Antibody variants against the PH domain of rat G protein-coupled receptor kinase 3

The target PH domain has this sequence: DCIMHGYMLKLGNPFLTQWQRRYFYLFPNRLEWRGEGESRQNLLTMEQIMSVEETQIKDRKCILLRVKGGKQFVLQCESDPEFAQWLKELTCTFN

The starting binder, an antibody Fv with a heavy and a light chain, has this sequence: VH: QVQLVQSGAEVKKPGASVKVSCKASGYLDVLSQFEWVRQAPRQGLEWMGEIAYDKKTARLNQKFKDRVTMTRDTSTSTVYMELSSLRSEDTAVYYCARYDPLDPNYYWGQGTLVTVSS VL: DIVMTQTPLSLSVTPGQPASISCRSSQSLDPGYEPDELYWYLHKPGQPPQLLIYEASNRFSGVPDRFSGSGSGTDFTLKISRVEAEDVGVYYCMQSLEDSKTFGGGTKVEIK

Structure prediction before any mutation:
Amino acid sequence: DCIMHGYMLKLGNPFLTQWQRRYFYLFPNRLEWRGEGESRQNLLTMEQIMSVEETQIKDRKCILLRVKGGKQFVLQCESDPEFAQWLKELTCTFN
Amino acid sequence: QVQLVQSGAEVKKPGASVKVSCKASGYLDVLSQFEWVRQAPRQGLEWMGEIAYDKKTARLNQKFKDRVTMTRDTSTSTVYMELSSLRSEDTAVYYCARYDPLDPNYYWGQGTLVTVSS
Amino acid sequence: DIVMTQTPLSLSVTPGQPASISCRSSQSLDPGYEPDELYWYLHKPGQPPQLLIYEASNRFSGVPDRFSGSGSGTDFTLKISRVEAEDVGVYYCMQSLEDSKTFGGGTKVEIK
């Protein structure tokens, strides 16, 4: 029951300044992705997400997920149409 | 480089309030987060809360939720922590720190001694 | 709140010898989407705390490679392979999983 899937750039772990290209799958209850070469899926549940926001970093539109525990996930899409679709689907699914 | 400068030491009586400022110099952005940590004499470190620089709301340690307020003023690049209904147990050095995932550094203020005595 | 328990409360170490500090949490620190939310700090009197290790095992920039973190779930360890005079201070673990961050009680490291 995958709602949407595709590549996005994810800002790396704390204290890293590099964007990482990841393949994401959005399901009704969760967002999944896998690091390159990793066998374990990373899983962020909709319950863990506190907000889905649009923001702008260095003139690039980004989706900001605020997560329980003060964590921030920053996502960048490869095109404006993809950005609009991901923002819409994440916002609808989160709510 | 970011530098955090905190307001000076304060002496307060029980029941009063104190507001400590933490002014950032250098680059700040929407992802910057500031947190406050204190240490009372002969005690361990204690997290008080944090505030995202682009938001007015804060995450607060439940121990202090009714007595602590955290705010920010983006026009002056300053964050504040206000602790009310002071008790002698609140005597401590209060530190601010800044975290930002776009910056590999973790910056701390110099600390602010707050002394609560009759 | 998640309770963080550190042992030992203090260590007296001959320079050049190893030190090991244990930190246990009252519940798993695995968030499901990133490494465990466990941090190690060093606090010296008169200075701000210094971050040493983030996400259980990653050394923060500028931290010497004699410091290493390990563990997962509820059991974590900080090791110093060869203690030096500049390593004196109180070491704290901290969890950042829930809305309130909590520190362990601290481990004082001294040179013998």

The site spreads across several strands of the target and the loops beside them. It includes a loop carrying Asn13, Pro14 and Phe15, a nonpolar strand surface made of Leu11, Ile57, Leu64 and Val74, and a patch around Trp33, Leu44 and Phe73. The target also presents charged side chains, among them Arg40, Glu53, Arg66 and Lys71.

Numbering runs sequentially along each chain and follows no antibody convention. All structures and binding outcomes here are computed predictions, not measurements. Each mutant is built from and compared with the parent, meaning the best design so far, which at first is the starting binder.

Q: Predict the effect of light-chain Gly32Ser together with light-chain Phe60Pro on complex formation with the target.

A: Complex formation is predicted to be disfavoured, and the parent stays. In CDR-L1, Ser32 keeps the glycine's backbone hydrogen bond with target Leu43 and adds a side-chain bond to the same backbone. Light-chain Ser96 also gains a bond to the backbone of target Gly69. In CDR-L2, Pro60 still rests against target Phe15, but heavy-chain Tyr106 no longer does. Poorer enclosure of Phe15 may outweigh the added bonds, although neither substitution is tested alone.

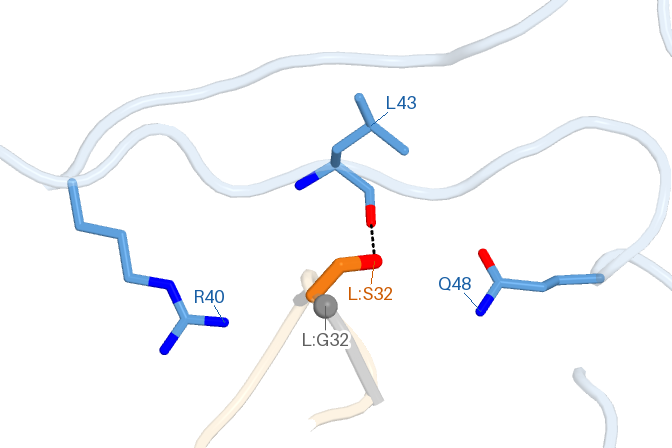
Light-chain Gly32Ser is shown with the old residue in gray, the new side chain in orange, and target Arg40, Leu43 and Gln48 in blue. In every panel, a dashed line is a polar contact in that particular model; a bond that most other predictions lack is treated as absent in the text.

Q: Does the light-chain Glu34Gly mutant bind the target less or more avidly than the parent?

A: Far more avidly, by prediction, and it becomes the parent. Glu34 in CDR-L1 forms salt bridges with target Lys10 and Lys71, whereas glycine merely grazes target Asn42. Elsewhere, the backbone of heavy-chain Val30 gains a hydrogen bond to target Arg66, and heavy-chain Arg59 loses its packing against target Gly70. These contacts do not readily explain so large a gain. Perhaps glycine lets the loop settle better, or the salt bridges fail to repay the cost of stripping water from the glutamate.

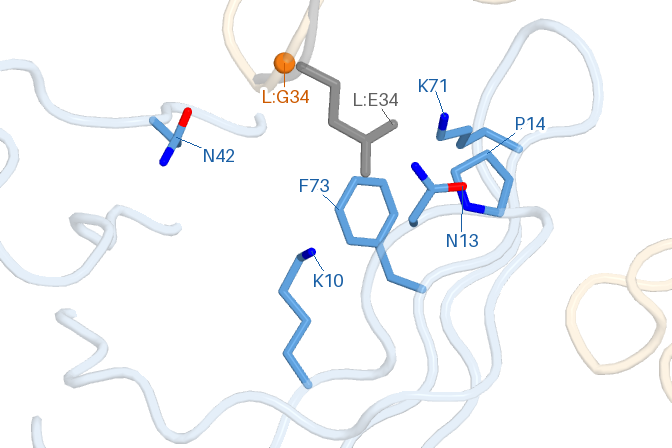
Light-chain Glu34Gly is shown with target Lys10, Asn42, Lys71 and nearby residues.

Q: How would heavy-chain Tyr106Leu change the binder's engagement with the target?

A: It is predicted to leave engagement about the same, so the parent is kept. In this parent, the CDR-H3 tyrosine only brushes target Phe15, and leucine does likewise. So marginal a contact appears not to need an aromatic ring.

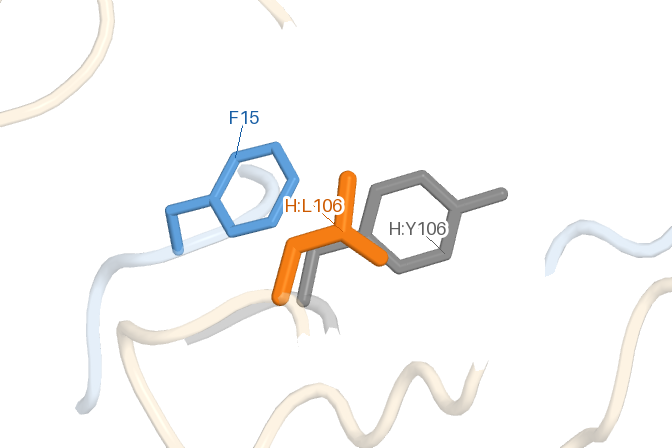
Heavy-chain Tyr106Leu is shown beside target Phe15.

Q: Does the light-chain Tyr54Leu mutant bind the target more tightly than the parent?

A: No; predicted binding is far weaker, and the tyrosine stays. Although it is a framework residue, Tyr54 hydrogen-bonds to target Asn13 and lies against Asn13, Pro14 and Phe15. Leucine retains only the Phe15 contact, and heavy-chain Tyr99 also loses its packing against target Pro14. The broad ring and its hydroxyl seem to fit this target loop in a way that a shorter, branched side chain cannot.

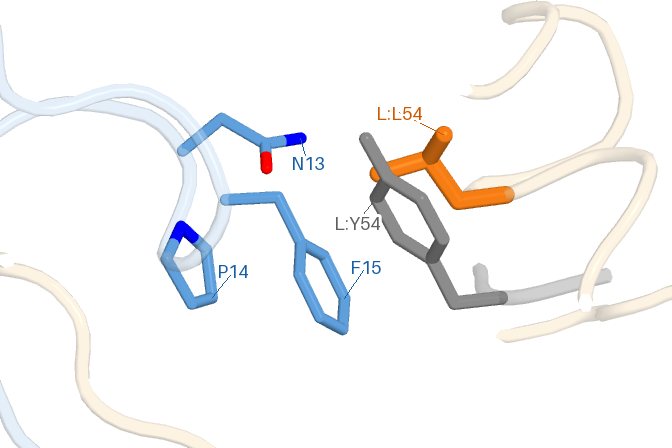
Light-chain Tyr54Leu is shown with target Asn13, Pro14 and Phe15.

Q: Do light-chain Asp30Asn and Tyr33Ala together make the binder stick better to the target?

A: No, they make predicted binding much worse, and neither is kept. In the parent's CDR-L1, Asp30 forms a salt bridge with target Arg40. Tyr33 nestles among target Trp33, Leu44, Gln48, Val67, Lys71 and Phe73, while its backbone pairs with that of target Leu43. The mutant cannot be placed reliably on the target, so its contacts are unknown. Removing a large ring from a mostly nonpolar patch is a plausible cause, but the lost charge may contribute.

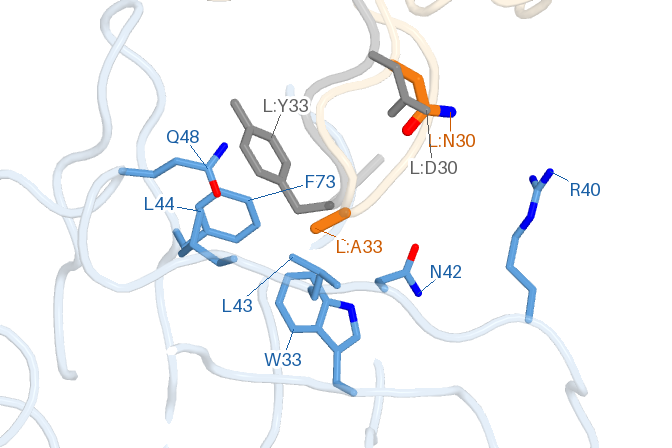
Light-chain Tyr33Ala and Asp30Asn are shown with target residues including Trp33, Arg40, Leu44 and Phe73.

Q: True or false: light-chain Gly34Glu with light-chain Ser96Thr would cost the binder some of its binding to the target.

A: True, some binding is predicted to be lost, and the parent stands. Where Gly34 grazes target Asn42, the restored glutamate forms a salt bridge with target Lys71, but neighbouring light-chain Tyr33 loses its backbone bond with target Leu43. In CDR-L3, Thr96 gives up the serine's hydrogen bond to the backbone of target Gly69 and only skims Gly69 and Lys71. The result agrees with the earlier preference for glycine at light-chain position 34, though the threonine may share the blame.

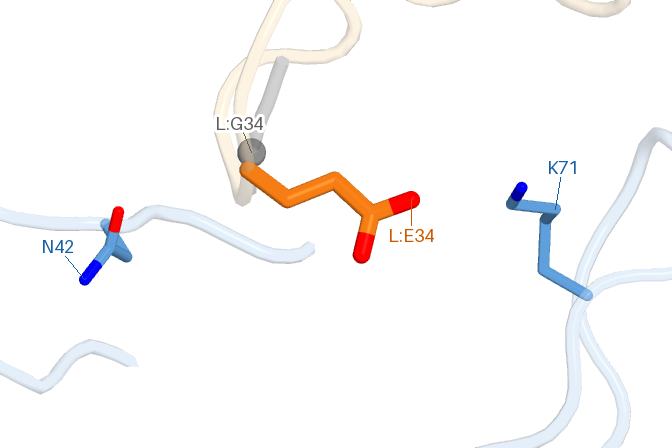
Light-chain Gly34Glu is shown with target Asn42 and Lys71.

Q: Predict how light-chain Tyr54Asn and Leu97Phe together affect complex formation.

A: Complex formation is predicted to be strongly disfavoured, so both are dropped. Asn54 still meets target Phe15 but lacks the tyrosine's hydrogen bond to Asn13 and its packing against Asn13 and Pro14. In CDR-L3, Leu97 lightly touches target Lys68 and Gly69, while Phe97 finds no lasting contact. Heavy-chain Pro104 gains packing against target Thr17. The pair cannot be separated, but the resemblance to Tyr54Leu suggests that a small polar side chain is also a poor replacement for the ring.

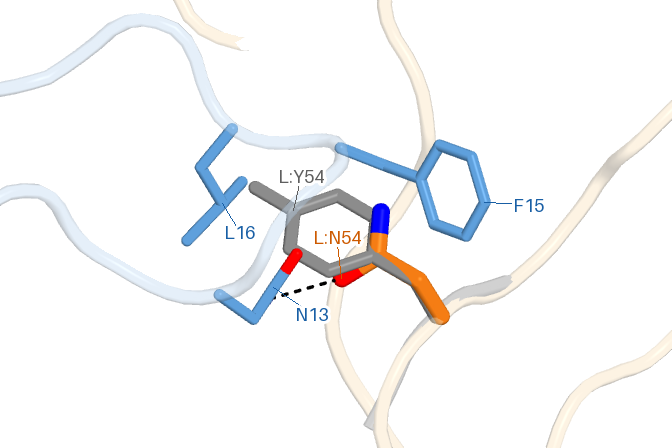
Light-chain Tyr54Asn is shown near target Asn13, Phe15 and Leu16, with the parent laid onto the mutant's pose.

Q: Would you expect the heavy-chain Pro101Leu mutant to bind less or more avidly than the parent?

A: More avidly, according to the prediction, and it becomes the parent. Pro101 in CDR-H3 sits against target Leu11 and Gln72, and leucine keeps those contacts while also reaching Gly12. Heavy-chain Pro104 gains packing against target Thr17, while heavy-chain Leu31 loses its packing against target Gln72. The longer nonpolar side chain probably fills this space more fully, and releasing the proline's constraint on the backbone may help too.

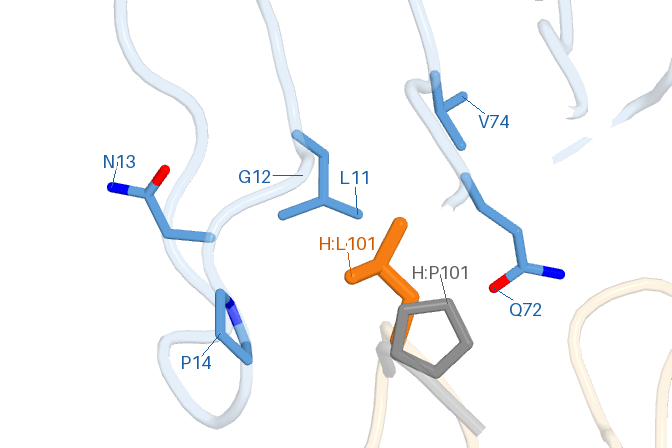
Heavy-chain Pro101Leu is shown with target Leu11, Gly12, Gln72 and their neighbours.

Q: How would heavy-chain Val30Asn combined with light-chain Tyr33Thr change engagement with the target?

A: The pair greatly weakens modelled engagement and is not kept. Light-chain Thr33 still touches target Trp33, Leu44 and Phe73, but loses the tyrosine's contacts with Gln48, Val67 and Lys71 and the backbone bond with Leu43. In CDR-H1, Asn30 trades the valine's backbone bond to target Arg66 for a hydrogen bond to Thr55. Nearby, heavy-chain Leu31 loses its bond to target Gln72 and its packing against Val74, and heavy-chain Gln33 loses its bond to target Gly70.

New packing appears between heavy-chain Arg59 and target Gly70, heavy-chain Leu101 and target Pro14, and light-chain Tyr54 and target Asn13, but evidently does not compensate. Threonine is probably too small for its patch, yet both chains are disturbed and either substitution could matter.

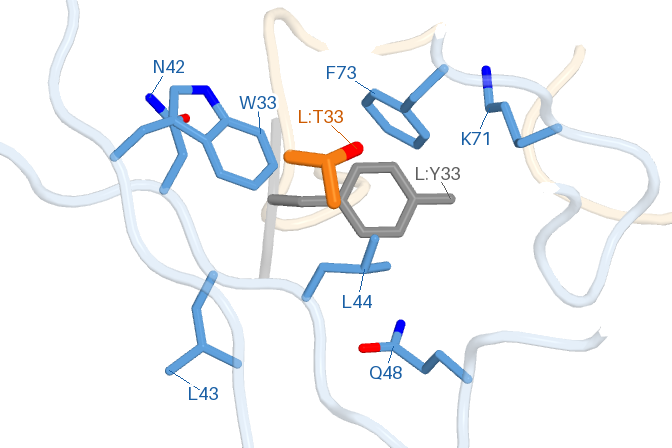
Light-chain Tyr33Thr is shown with target residues including Trp33, Leu43, Leu44 and Phe73.

Q: Does the heavy-chain Gln33Leu mutant bind more tightly than the parent?

A: No, predicted binding is essentially unchanged, and the glutamine stays. This CDR-H1 residue hydrogen-bonds to the backbone of target Gly70 and leans on target Gln72. Leucine preserves the packing without the bond, which suggests that the bond adds little on balance.

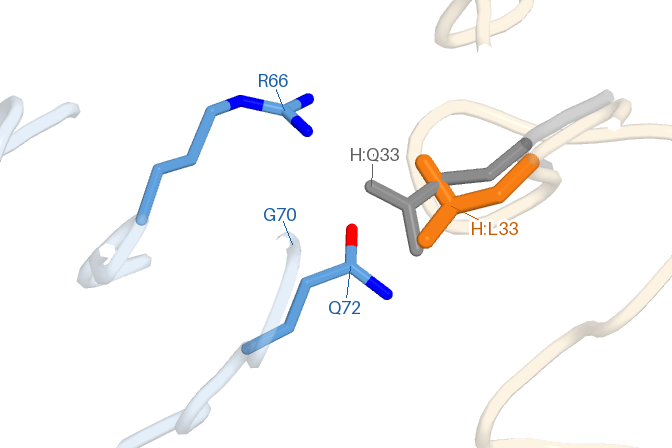
Heavy-chain Gln33Leu is shown with target Arg66, Gly70 and Gln72.

Q: In your view, do heavy-chain Ala52Asn and Leu101Ala make the binder stick better?

A: No, computed binding is much worse, and the parent is retained. In CDR-H2, Ala52 only grazes target Arg66, and asparagine only grazes Arg66 and Gln72. In CDR-H3, Ala101 replaces the leucine's packing against target Leu11, Gly12 and Gln72 with faint contacts to Leu11, Pro14 and Thr17. Heavy-chain Leu31 also loses its backbone bond to target Gln72, heavy-chain Tyr99 its packing against target Phe15, and light-chain Tyr54 its packing against target Pro14. A need for bulk at heavy-chain position 101 would fit alanine, proline and leucine alike, although Asn52 may play a part.

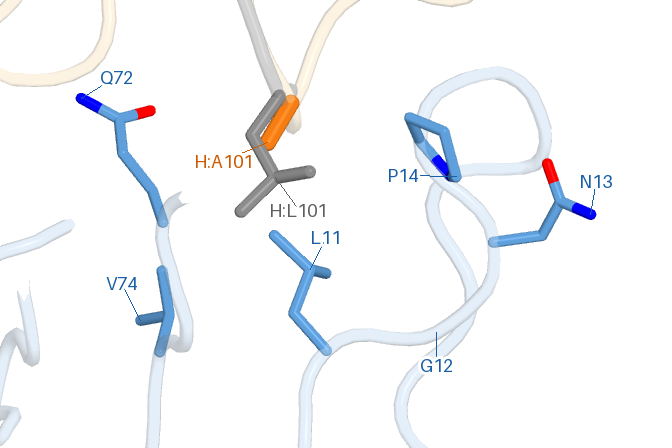
Heavy-chain Leu101Ala is shown with target residues including Leu11, Gly12, Pro14 and Gln72.

Q: True or false: heavy-chain Val30Thr with light-chain Phe60Tyr would cost the binder some of its binding.

A: False; binding is predicted to stay about level, and the parent is unchanged. Heavy-chain Thr30 exchanges the backbone bond to target Arg66 for a hydrogen bond to Thr55. Light-chain Tyr60 lies against target Phe15 as the phenylalanine does, consistent with either ring serving there. Heavy-chain Asn30 makes the same exchange of bonds, which hints that the large predicted loss in that earlier mutant owes more to light-chain Tyr33Thr.

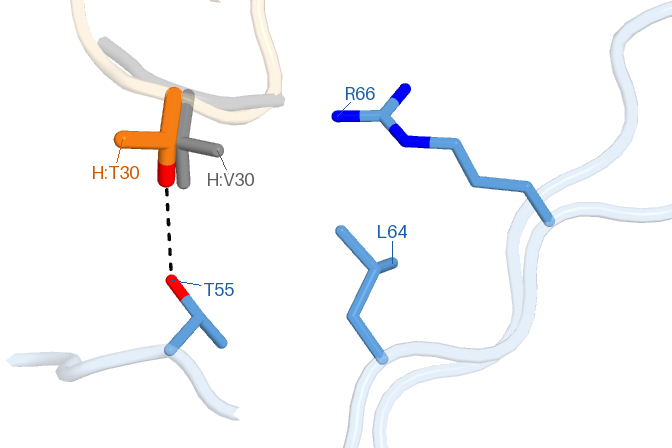
Heavy-chain Val30Thr is shown with target Thr55, Leu64 and Arg66.

Q: Predict the effect of heavy-chain Asp54Trp plus light-chain Ser96Gln on complex formation.

A: The pair is predicted to leave complex formation largely unaffected and is not carried forward. Asp54 in CDR-H2 forms a salt bridge with target Arg66 but also sits near the like charge of target Glu53. Tryptophan makes no consistent contact, and heavy-chain Lys55 is no longer close to the like charge of Arg66. Losing attraction and repulsion together may roughly cancel out. Light-chain position 96 remains peripheral, with serine skimming target Gly69 and glutamine skimming Lys68, Gly69 and Lys71.

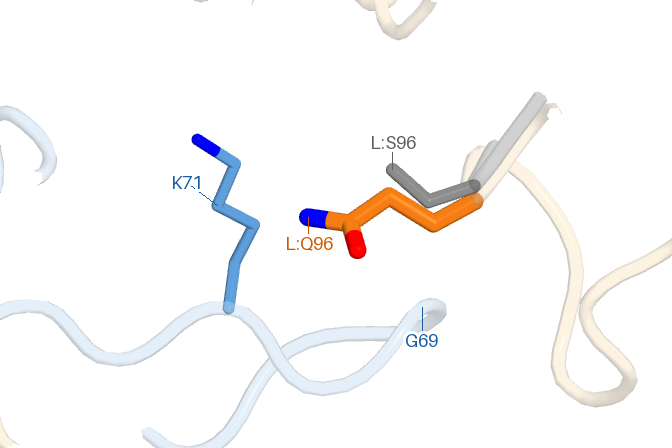
Light-chain Ser96Gln is shown with target Gly69 and Lys71.

Q: Does the mutant carrying heavy-chain Tyr106Gly and light-chain Tyr33Glu bind less or more avidly than the parent?

A: Far less avidly, by prediction, and it is set aside. In this parent, heavy-chain Tyr106 rests on target Phe15, while light-chain Tyr33 covers the patch around target Trp33, Leu44 and Phe73 and bonds with the Leu43 backbone. No trustworthy bound arrangement emerges for the mutant, so there are no new contacts to compare. A carboxylate probably suits that largely nonpolar patch poorly, and the glycine could add to the damage by removing a ring and loosening CDR-H3.

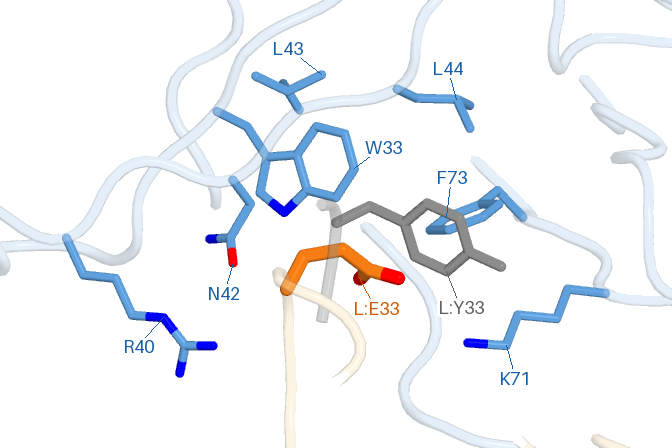
Light-chain Tyr33Glu is shown with target residues including Trp33, Leu44, Lys71 and Phe73.

Q: How would light-chain Ser100Pro and Lys101His change the binder's engagement with the target?

A: They strengthen predicted engagement, and this mutant becomes the parent. Both lie in CDR-L3, where neither serine nor proline at position 100 has a stable contact with the target. Lys101 only brushes target Gly69, whereas histidine forms a hydrogen bond to its backbone. The new bond may account for the gain, and proline may stiffen the loop in a helpful shape, but neither substitution is tested alone.

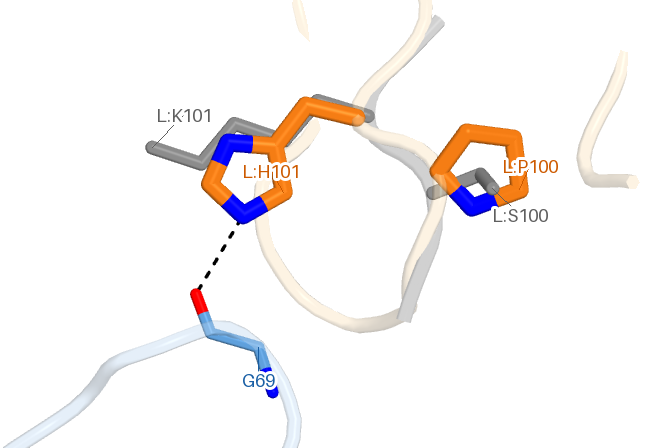
Light-chain Lys101His and Ser100Pro are shown with target Gly69.

The best design of the series carries heavy-chain Pro101Leu and light-chain Glu34Gly, Ser100Pro and Lys101His. It is predicted to bind far better than the starting binder, and its interface is modelled with confidence.

Its sequence is: VH: QVQLVQSGAEVKKPGASVKVSCKASGYLDVLSQFEWVRQAPRQGLEWMGEIAYDKKTARLNQKFKDRVTMTRDTSTSTVYMELSSLRSEDTAVYYCARYDLLDPNYYWGQGTLVTVSS VL: DIVMTQTPLSLSVTPGQPASISCRSSQSLDPGYGPDELYWYLHKPGQPPQLLIYEASNRFSGVPDRFSGSGSGTDFTLKISRVEAEDVGVYYCMQSLEDPHTFGGGTKVEIK

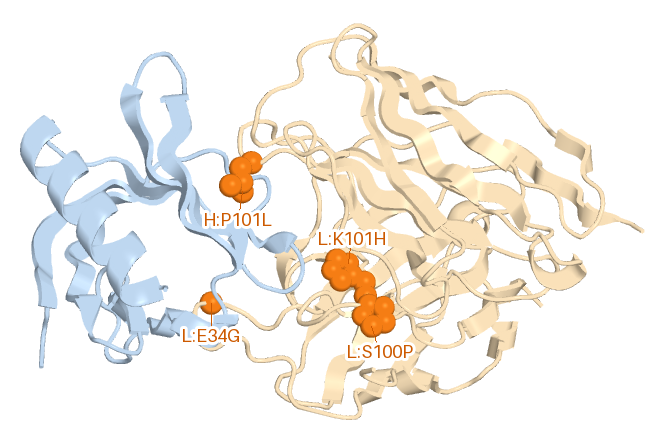
The whole final complex is shown with the target in pale blue, the binder in pale orange, and the side chains that differ from the start as orange spheres.

Against this target, the predictions favour tyrosine at light-chain positions 33 and 54. The first covers the patch around target Trp33, Leu44 and Phe73, and the second lies along target Pro14 and Phe15. The evidence is more direct for Tyr54, since Tyr33 is only ever replaced alongside another residue. They also favour a bulky nonpolar side chain at heavy-chain position 101, against target Leu11, Gly12 and Gln72, together with light-chain Gly34 and the light-chain Pro100 and His101 pair. Phenylalanine and tyrosine both appear acceptable at light-chain position 60. Heavy-chain Leu31 and Leu102 cover the strand surface around target Ile57, though no mutant tests them.

The predictions argue against small or charged residues at light-chain position 33, loss of the ring at light-chain position 54, glutamate at light-chain position 34 and, probably, shrinking heavy-chain Leu101. Heavy-chain positions 30, 33, 54 and 106 each tolerate at least one replacement. Overall, they favour keeping the target's nonpolar patches well covered over adding salt bridges or hydrogen bonds for their own sake.